Interviewer: The target is Gypsy retrotransposon integrase-like protein 1 from Crotalus adamanteus, possibly a single domain of it: MPPYGQNEAKAVSRSVATNLENELKTALLDDPWLQDNPGLLTKQDGLAWHGSKLYVPQTLRSQIFHRCHDAKQAGHFGFLKTLHLARRQSWWPRMRTDIEMYMK

The starting nanobody, numbered sequentially along the chain, is: EVQLVESGGGVVQPGGSLRLSCVASRIDISDDLVAWYRQTPGNQRDWLATINSGSGTNYADSVKGRFTVSRDNAKNTVYLQMNSLRPEDTALYYCRDHDYGYWGQGTLVTVSS

This is the structural model for those sequences.
């Protein structure tokens, strides 16, 4: 019997990851930026990658903006840390410009 | 404002080598998606090479094996090492930082005997 919580946590993680992954794959099928820039990212299993950062299609970027907005309300240092973490996990073209616009 | 400045272009014989530099000012381009392009008169800019976060690279088939992109984050610089140059490599060479969307001004490479 595996350690407490591990099998349950993996099962929940896999289900959530599969749903998000399918949303990403669906959005990527007709993403204009990827169609215009076919060589810039690494494609694997229907997803696109900037190194270890997951390319986020335009229709799904609002989740990142909401995280940055919440951190700005909590303070300047909280915002900078949240922006740094978001850039480590996800990416899209002009991401720095887009997020900086919301800071103003 | 952000500036990307390309340098290292010049005239070189076929079979020769050049190293281009793309230096950024007013932003830190460490871990940015930076790409090299080239353009000949009357044509669109052609993508050549990309360096991503973690320094992974992709290359166009026309330059694979001859060109190498790299970065030096301490110098805020991305490089394009061009080897085995051919007359068809003659072009204006540009870098672009895709995290902001800025282009450099270009550096001319001429491959001629």
């Amino acid at each position: 019997m595996p350690p407490y919580g591990q099998n349950e946590a993996k099962a929940v993680s896999r289900s959530v990851a599969t749903n998000l992954e399918n949303e990403l794959k669906t959005a990527l099928l007709d993403d204009p930026w990827l169609q215009d820039n076919p060589g810039l990212l690494t494609k694997q299993d229907g997803l696109a990658w900037h190194g270890s950062k997951l390319y986020v299609p335009q229709t799904l970027r609002s989740q990142i903006f909401h995280r940055c907005h919440d951190a700005k309300q909590a303070g300047h240092f909280g915002f900078l840390k949240t922006l740094h973490l978001a850039r480590r996990q996800s990416w899209w073209p002009r991401m720095r410009t887009d997020i900086e616009m919301y800071m103003k | 404002e952000v500036q990307l400045v390309e340098s290292g272009g010049g005239v070189v014989q076929p079979g020769g080598s050049l190293r281009l530099s793309c230096v950024a000012s007013r932003i830190d381009i460490s871990d940015d998606l930076v790409a090299w392009y080239r353009q000949t008169p009357g044509n669109q800019r052609d993508w050549l090479a990309t360096i991503n976060s973690g320094s992974g690279t992709n290359y166009a088939d026309s330059v694979k094996g001859r060109f190498t992109v790299s970065r030096d984050n301490a110098k805020n610089t991305v490089y394009l090492q061009m080897n085995s140059l051919r007359p068809e490599d003659t072009a204006l060479y540009y870098c672009r930082d895709h995290d902001y969307g800025y282009w450099g001004q270009g550096t001319l490479v001429t491959v001629s005997s």

Designer: All structures and binding outcomes here are computational predictions, and none has been measured.

Interviewer: The first step is S53V, in CDR2. What happens?

Designer: Predicted binding is about the same, so the parent stays. Valine keeps the backbone hydrogen bond to target H50 and trades serine's side-chain bond for packing against target H50 and G51. The hydroxyl seems dispensable.

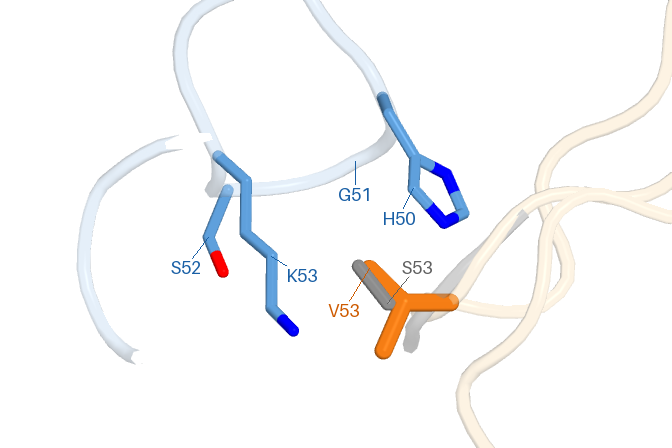
S53V beside target H50, G51, S52 and K53, with the old side chain gray, the new one orange and target residues blue. Each close-up shows one of several predicted models, with close polar atoms joined by dashes; the text goes by what most predictions agree on, which may be fewer bonds.

Interviewer: What about D31G in CDR1 with D99Q in CDR3?

Designer: Computed binding falls sharply, and both are dropped. In the parent, D31 hydrogen-bonds through its backbone to target H50. D99 bonds to target W91, lies against W91 and R96, and pairs its backbone with target R94, M95 and R96. The variant cannot be placed reliably, so I can't apportion the blame.

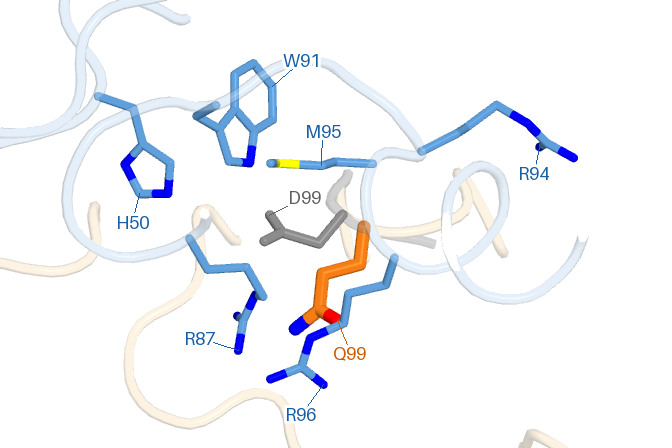
D99Q, laid onto the earlier design's pose, near target W91, R94, M95 and R96.

Interviewer: And D28E, in CDR1?

Designer: The prediction hardly moves, and the parent stands. Either residue bonds to target R96 through its backbone, which a longer side chain need not disturb.

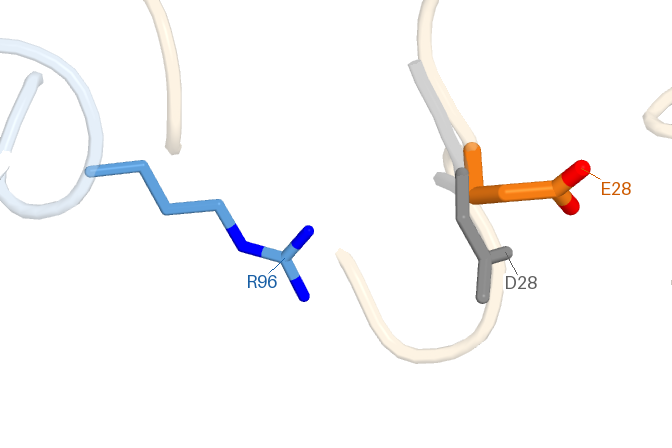
D28E next to target R96.

Interviewer: How does S53N fare together with D99Q?

Designer: It comes out behind in the prediction and is discarded. N53 rests against target H50 without serine's hydrogen bonds, and Q99 keeps only the backbone pairing with target R94. CDR1 also loses the D31 and L33 bonds to target H50 and the D32 salt bridge to target R96. Either mutation could be loosening the loops' hold.

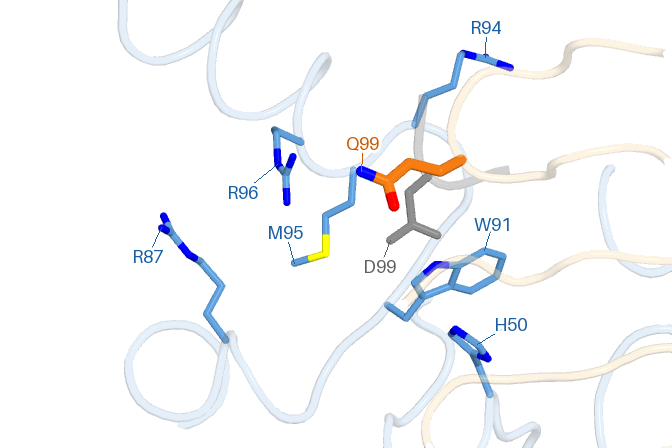
D99Q among target H50, W91, R94, M95 and R96.

Interviewer: What does T50V do, in CDR2?

Designer: Predicted binding is stronger, and this becomes the parent. Both residues sit against target L40. Valine has nearly threonine's shape, with a methyl replacing the hydroxyl, so it probably makes a better neighbor for that nonpolar leucine.

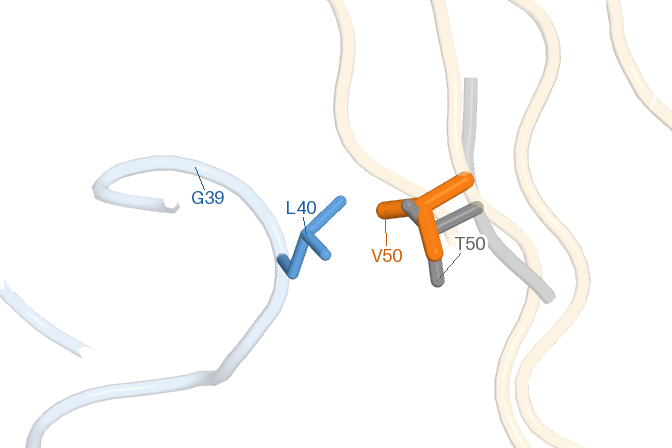
T50V beside target G39 and L40.

Interviewer: Next is S30A, in CDR1.

Designer: There is no real change in computed binding, and it isn't kept. Neither residue makes lasting contact with the target. The neighboring D31 loses its backbone bond to target H50, apparently at little cost.

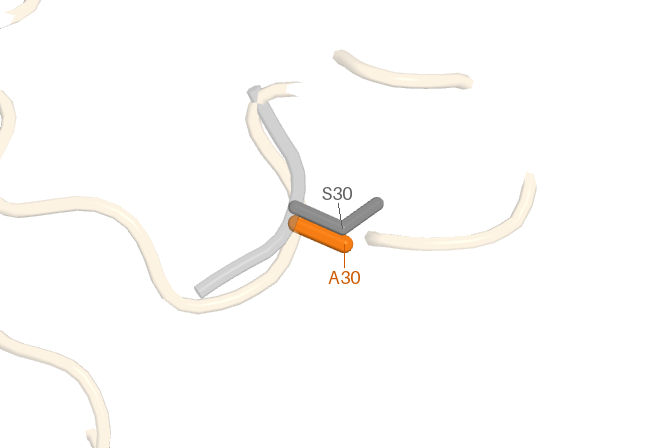
S30A, with no target residue close enough to be drawn.

Interviewer: What if the binder takes S53T?

Designer: It comes out level in the prediction, so serine stays. Threonine keeps the backbone bond to target H50 and also hydrogen-bonds to it through its side chain, much like serine.

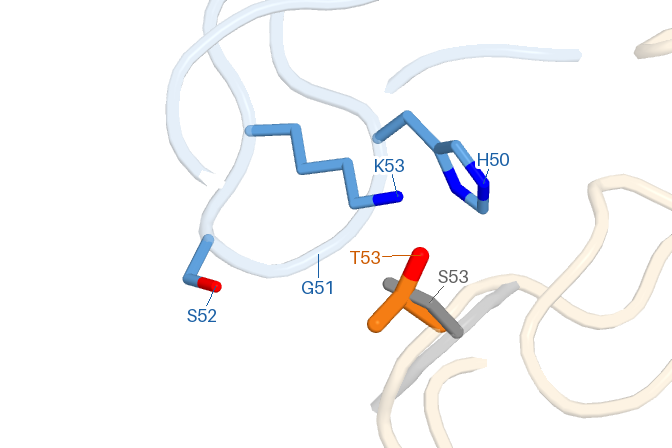
S53T near target H50, G51, S52 and K53.

Interviewer: And S53L with H98W, in CDR2 and CDR3?

Designer: That is a predicted gain, and both go into the parent. Leucine retains the backbone bond to target H50 and lies against target H50 and K53. At binder position 98, histidine touches target L40 and W91 and pairs its backbone with target R94. Tryptophan does all that and also reaches target W33, N37 and P93, although binder L33 loses touch with target L41. The larger ring plausibly fills this mostly nonpolar patch better, but neither mutation is tested alone.

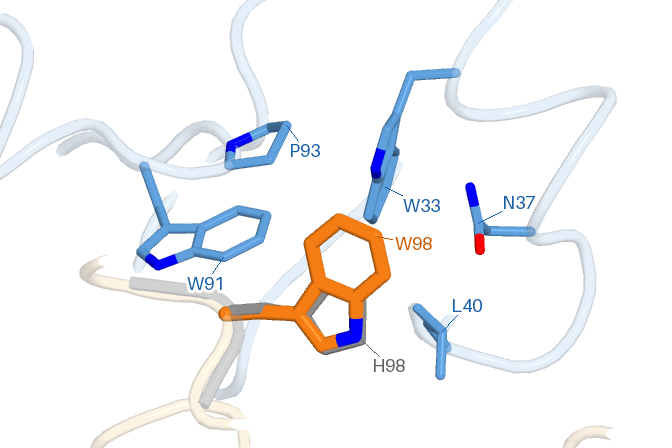
H98W among target W33, N37, L40, W91 and P93.

Interviewer: How about V50I with D99Q?

Designer: Predicted binding is far weaker, and neither is kept. In the parent, V50 meets target L40, while D99 bonds to target W91 and the M95 and R96 backbone, and forms a salt bridge with R96. No trustworthy arrangement emerges for the variant. Every step containing D99Q has lost ground, suggesting that the shorter, charged aspartate matters, though glutamine always arrives with another mutation.

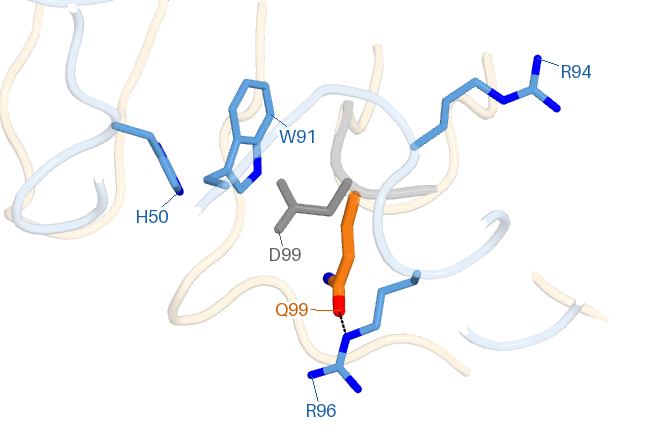
D99Q near target H50, W91, R94 and R96.

Interviewer: What does V50L do by itself?

Designer: Computed binding goes down, so valine stays. Leucine still meets target L40, but binder D31 and L53 lose their backbone bonds to target H50. I infer that the bulkier side chain nudges the loops out of place, so being nonpolar isn't enough here.

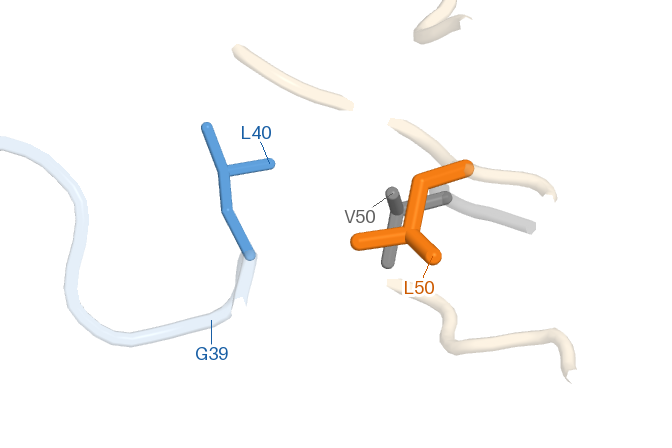
V50L beside target G39 and L40.

Interviewer: Now D32N in CDR1 with G54T in CDR2?

Designer: The prediction is essentially unchanged, as is the parent. Neutral N32 gives up the salt bridge to target R96 and only grazes target H50, and D28 loses its bond to R96 too. Meanwhile T54 settles against target G51, which glycine only brushes, and binder N52 and L53 join it. These changes might cancel, or each might matter little.

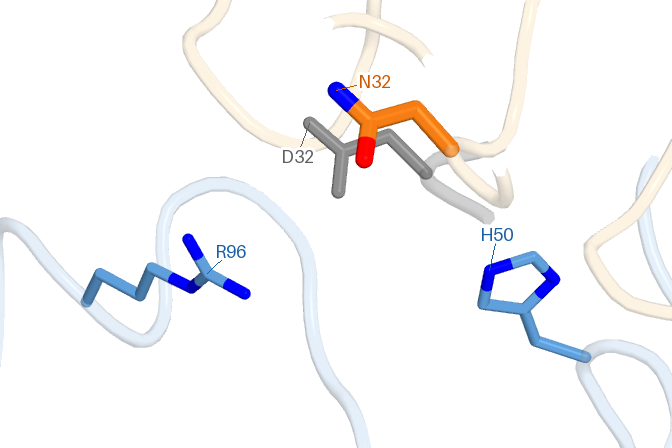
D32N near target H50 and R96.

Interviewer: And G54T alone?

Designer: Predicted binding holds steady, and glycine stays. T54, N52 and L53 make the same new contacts with target G51. They bring no evident benefit, which suggests the salt bridge lost in the previous step was worth little too.

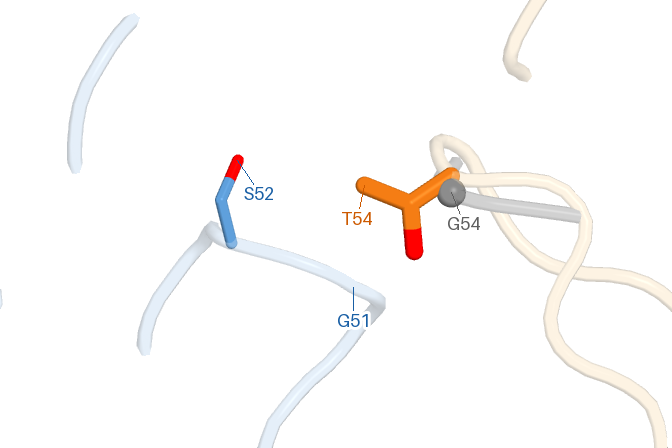
G54T beside target G51 and S52.

Interviewer: What about A35G in CDR1 with G54I?

Designer: The pair is predicted to bind worse and is set aside. Alanine's faint contact with target L40 disappears, though binder L33 now reaches that leucine. I54 and L53 lean on target G51, but L53 loses its backbone bond to target H50. Isoleucine may distort the turn, or the new glycine may loosen its surroundings; this step can't separate them.

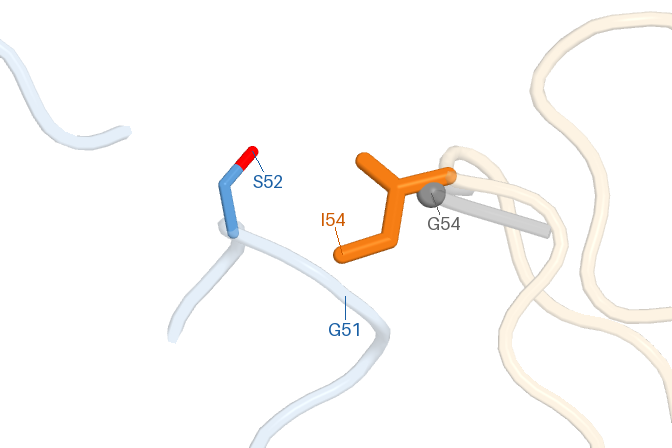
G54I beside target G51 and S52.

Interviewer: How does D32S do with Y100L, in CDR3?

Designer: Neither a gain nor a loss is predicted, so the parent carries on. S32 loses the salt bridge to target R96 and merely skims target H50. Tyrosine lies against target R96 with a backbone bond to target T97, whereas leucine's backbone bonds to target R94. D99 shifts its backbone pairing from target M95 and R96 to R94, and D28 lets go of R96. The aromatic ring appears replaceable.

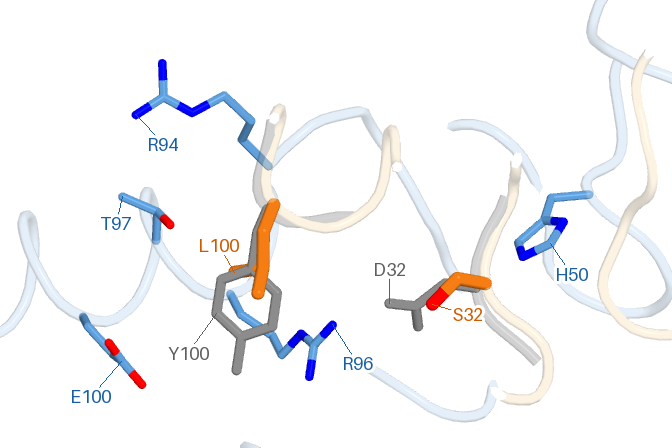
Y100L and D32S near target H50, R94, R96, T97 and E100.

Interviewer: Then V34I in CDR1 with Y100E?

Designer: Computed binding goes up, and both enter the parent. Binder position 34 has no sustained target contact before or after. The new glutamate only brushes target R94, R96 and T97, giving up tyrosine's packing and backbone bond. D99 trades backbone pairing with target M95 for R94, and D28 and D32 lose their links to target R96. These contacts don't explain the gain. A negative charge may suit the nearby arginines, or isoleucine may steady the nanobody's fold.

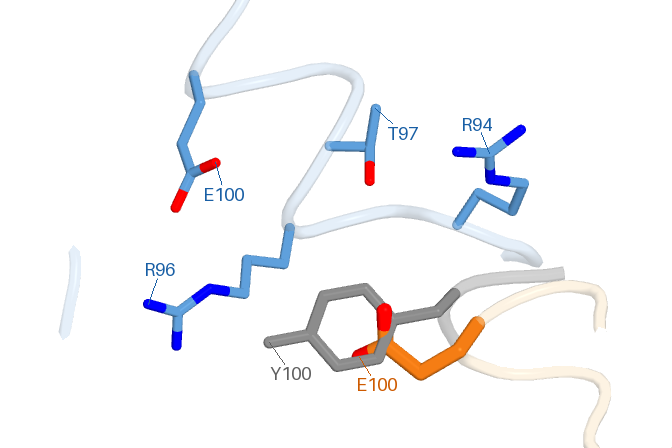
Y100E near target R94, R96, T97 and E100.

Interviewer: What does G54T do with S55D, both in CDR2?

Designer: It ties with the parent in the prediction and isn't kept. T54 and N52 gain contact with target G51, again to no clear effect. Binder position 55 stays clear of the target as either serine or aspartate.

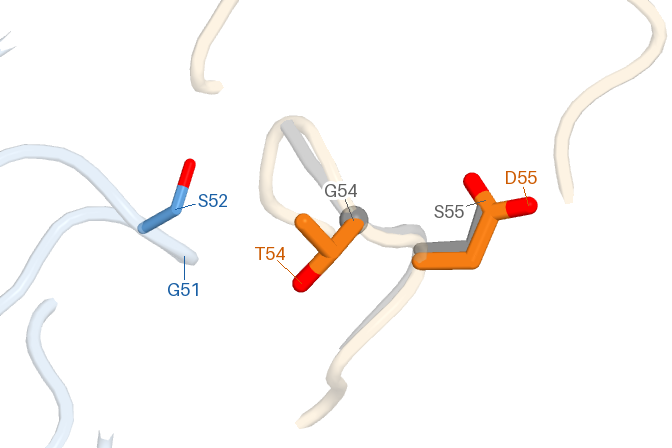
G54T and S55D near target G51 and S52.

Interviewer: And D32N alone?

Designer: Predicted binding is much the same, so aspartate remains. This parent already lacks the salt bridge, and either residue just grazes target H50. W98 loses its backbone pairing with target R94 without an evident penalty.

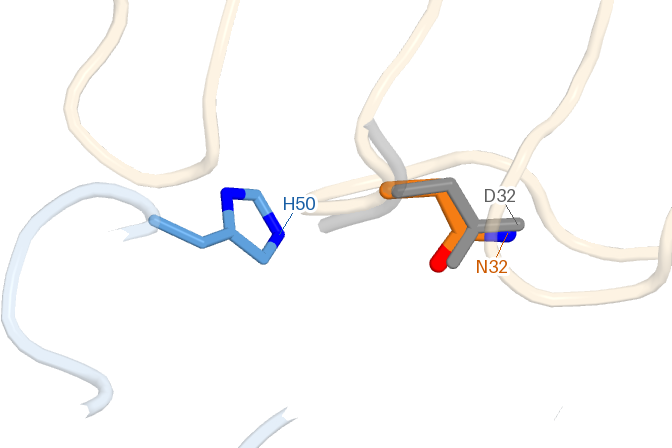
D32N next to target H50.

Interviewer: What about D32N with G54T on this parent?

Designer: That is a large predicted loss, and the pair is dropped. The parent's D32 and G54 only skim target H50 and G51, and the variant has no dependable placement to inspect. The contacts offer no explanation. The same pair is neutral on the earlier parent, so tolerance may depend on the rest of the sequence.

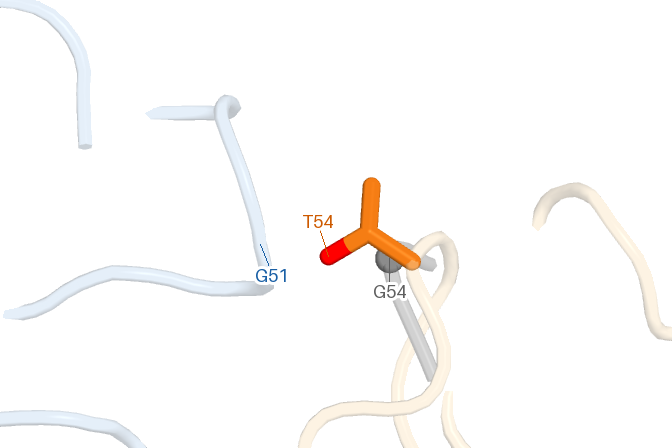
G54T, laid onto the earlier design's pose, beside target G51.

Interviewer: Which design is best overall?

Designer: The one carrying V34I, T50V, S53L, H98W and Y100E. It is predicted to bind far better than the start, with a confidently modelled interface: EVQLVESGGGVVQPGGSLRLSCVASRIDISDDLIAWYRQTPGNQRDWLAVINLGSGTNYADSVKGRFTVSRDNAKNTVYLQMNSLRPEDTALYYCRDWDEGYWGQGTLVTVSS

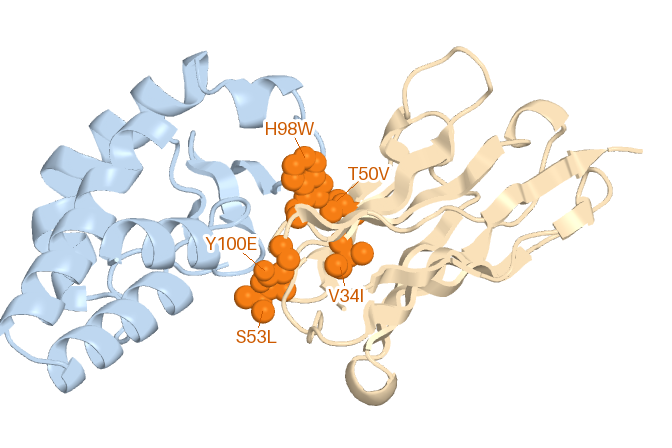
The whole final complex, with the target pale blue, the binder pale orange and side chains that differ from the start as orange spheres.

Interviewer: So what does this target want from a binder?

Designer: The predictions favor well-fitted nonpolar cover around target L40 and W91. Binder W47 lies against target G39 and L40, with N58 bonding to the G39 backbone. Binder position 50 does best with compact valine, the only gain traced to a single mutation. A large aromatic at 98 extends the cover to target W33 and N37. It comes paired with leucine at 53, which lies along target H50, G51 and K53.

They also favor holding target H50 through the backbones of binder D31 and L53, with L33 and N52 packed alongside, and keeping aspartate at 99 to bond to target W91 and pair with the R94 backbone. Isoleucine at 34 and glutamate at binder position 100 are favored together, for uncertain reasons.

The salt bridge from binder position 32 appears optional, and extra packing from 54 brings no predicted gain. The things to avoid are side chains larger than valine at binder position 50, glutamine at 99, the A35G and G54I pair, and D32N with G54T in the final sequence.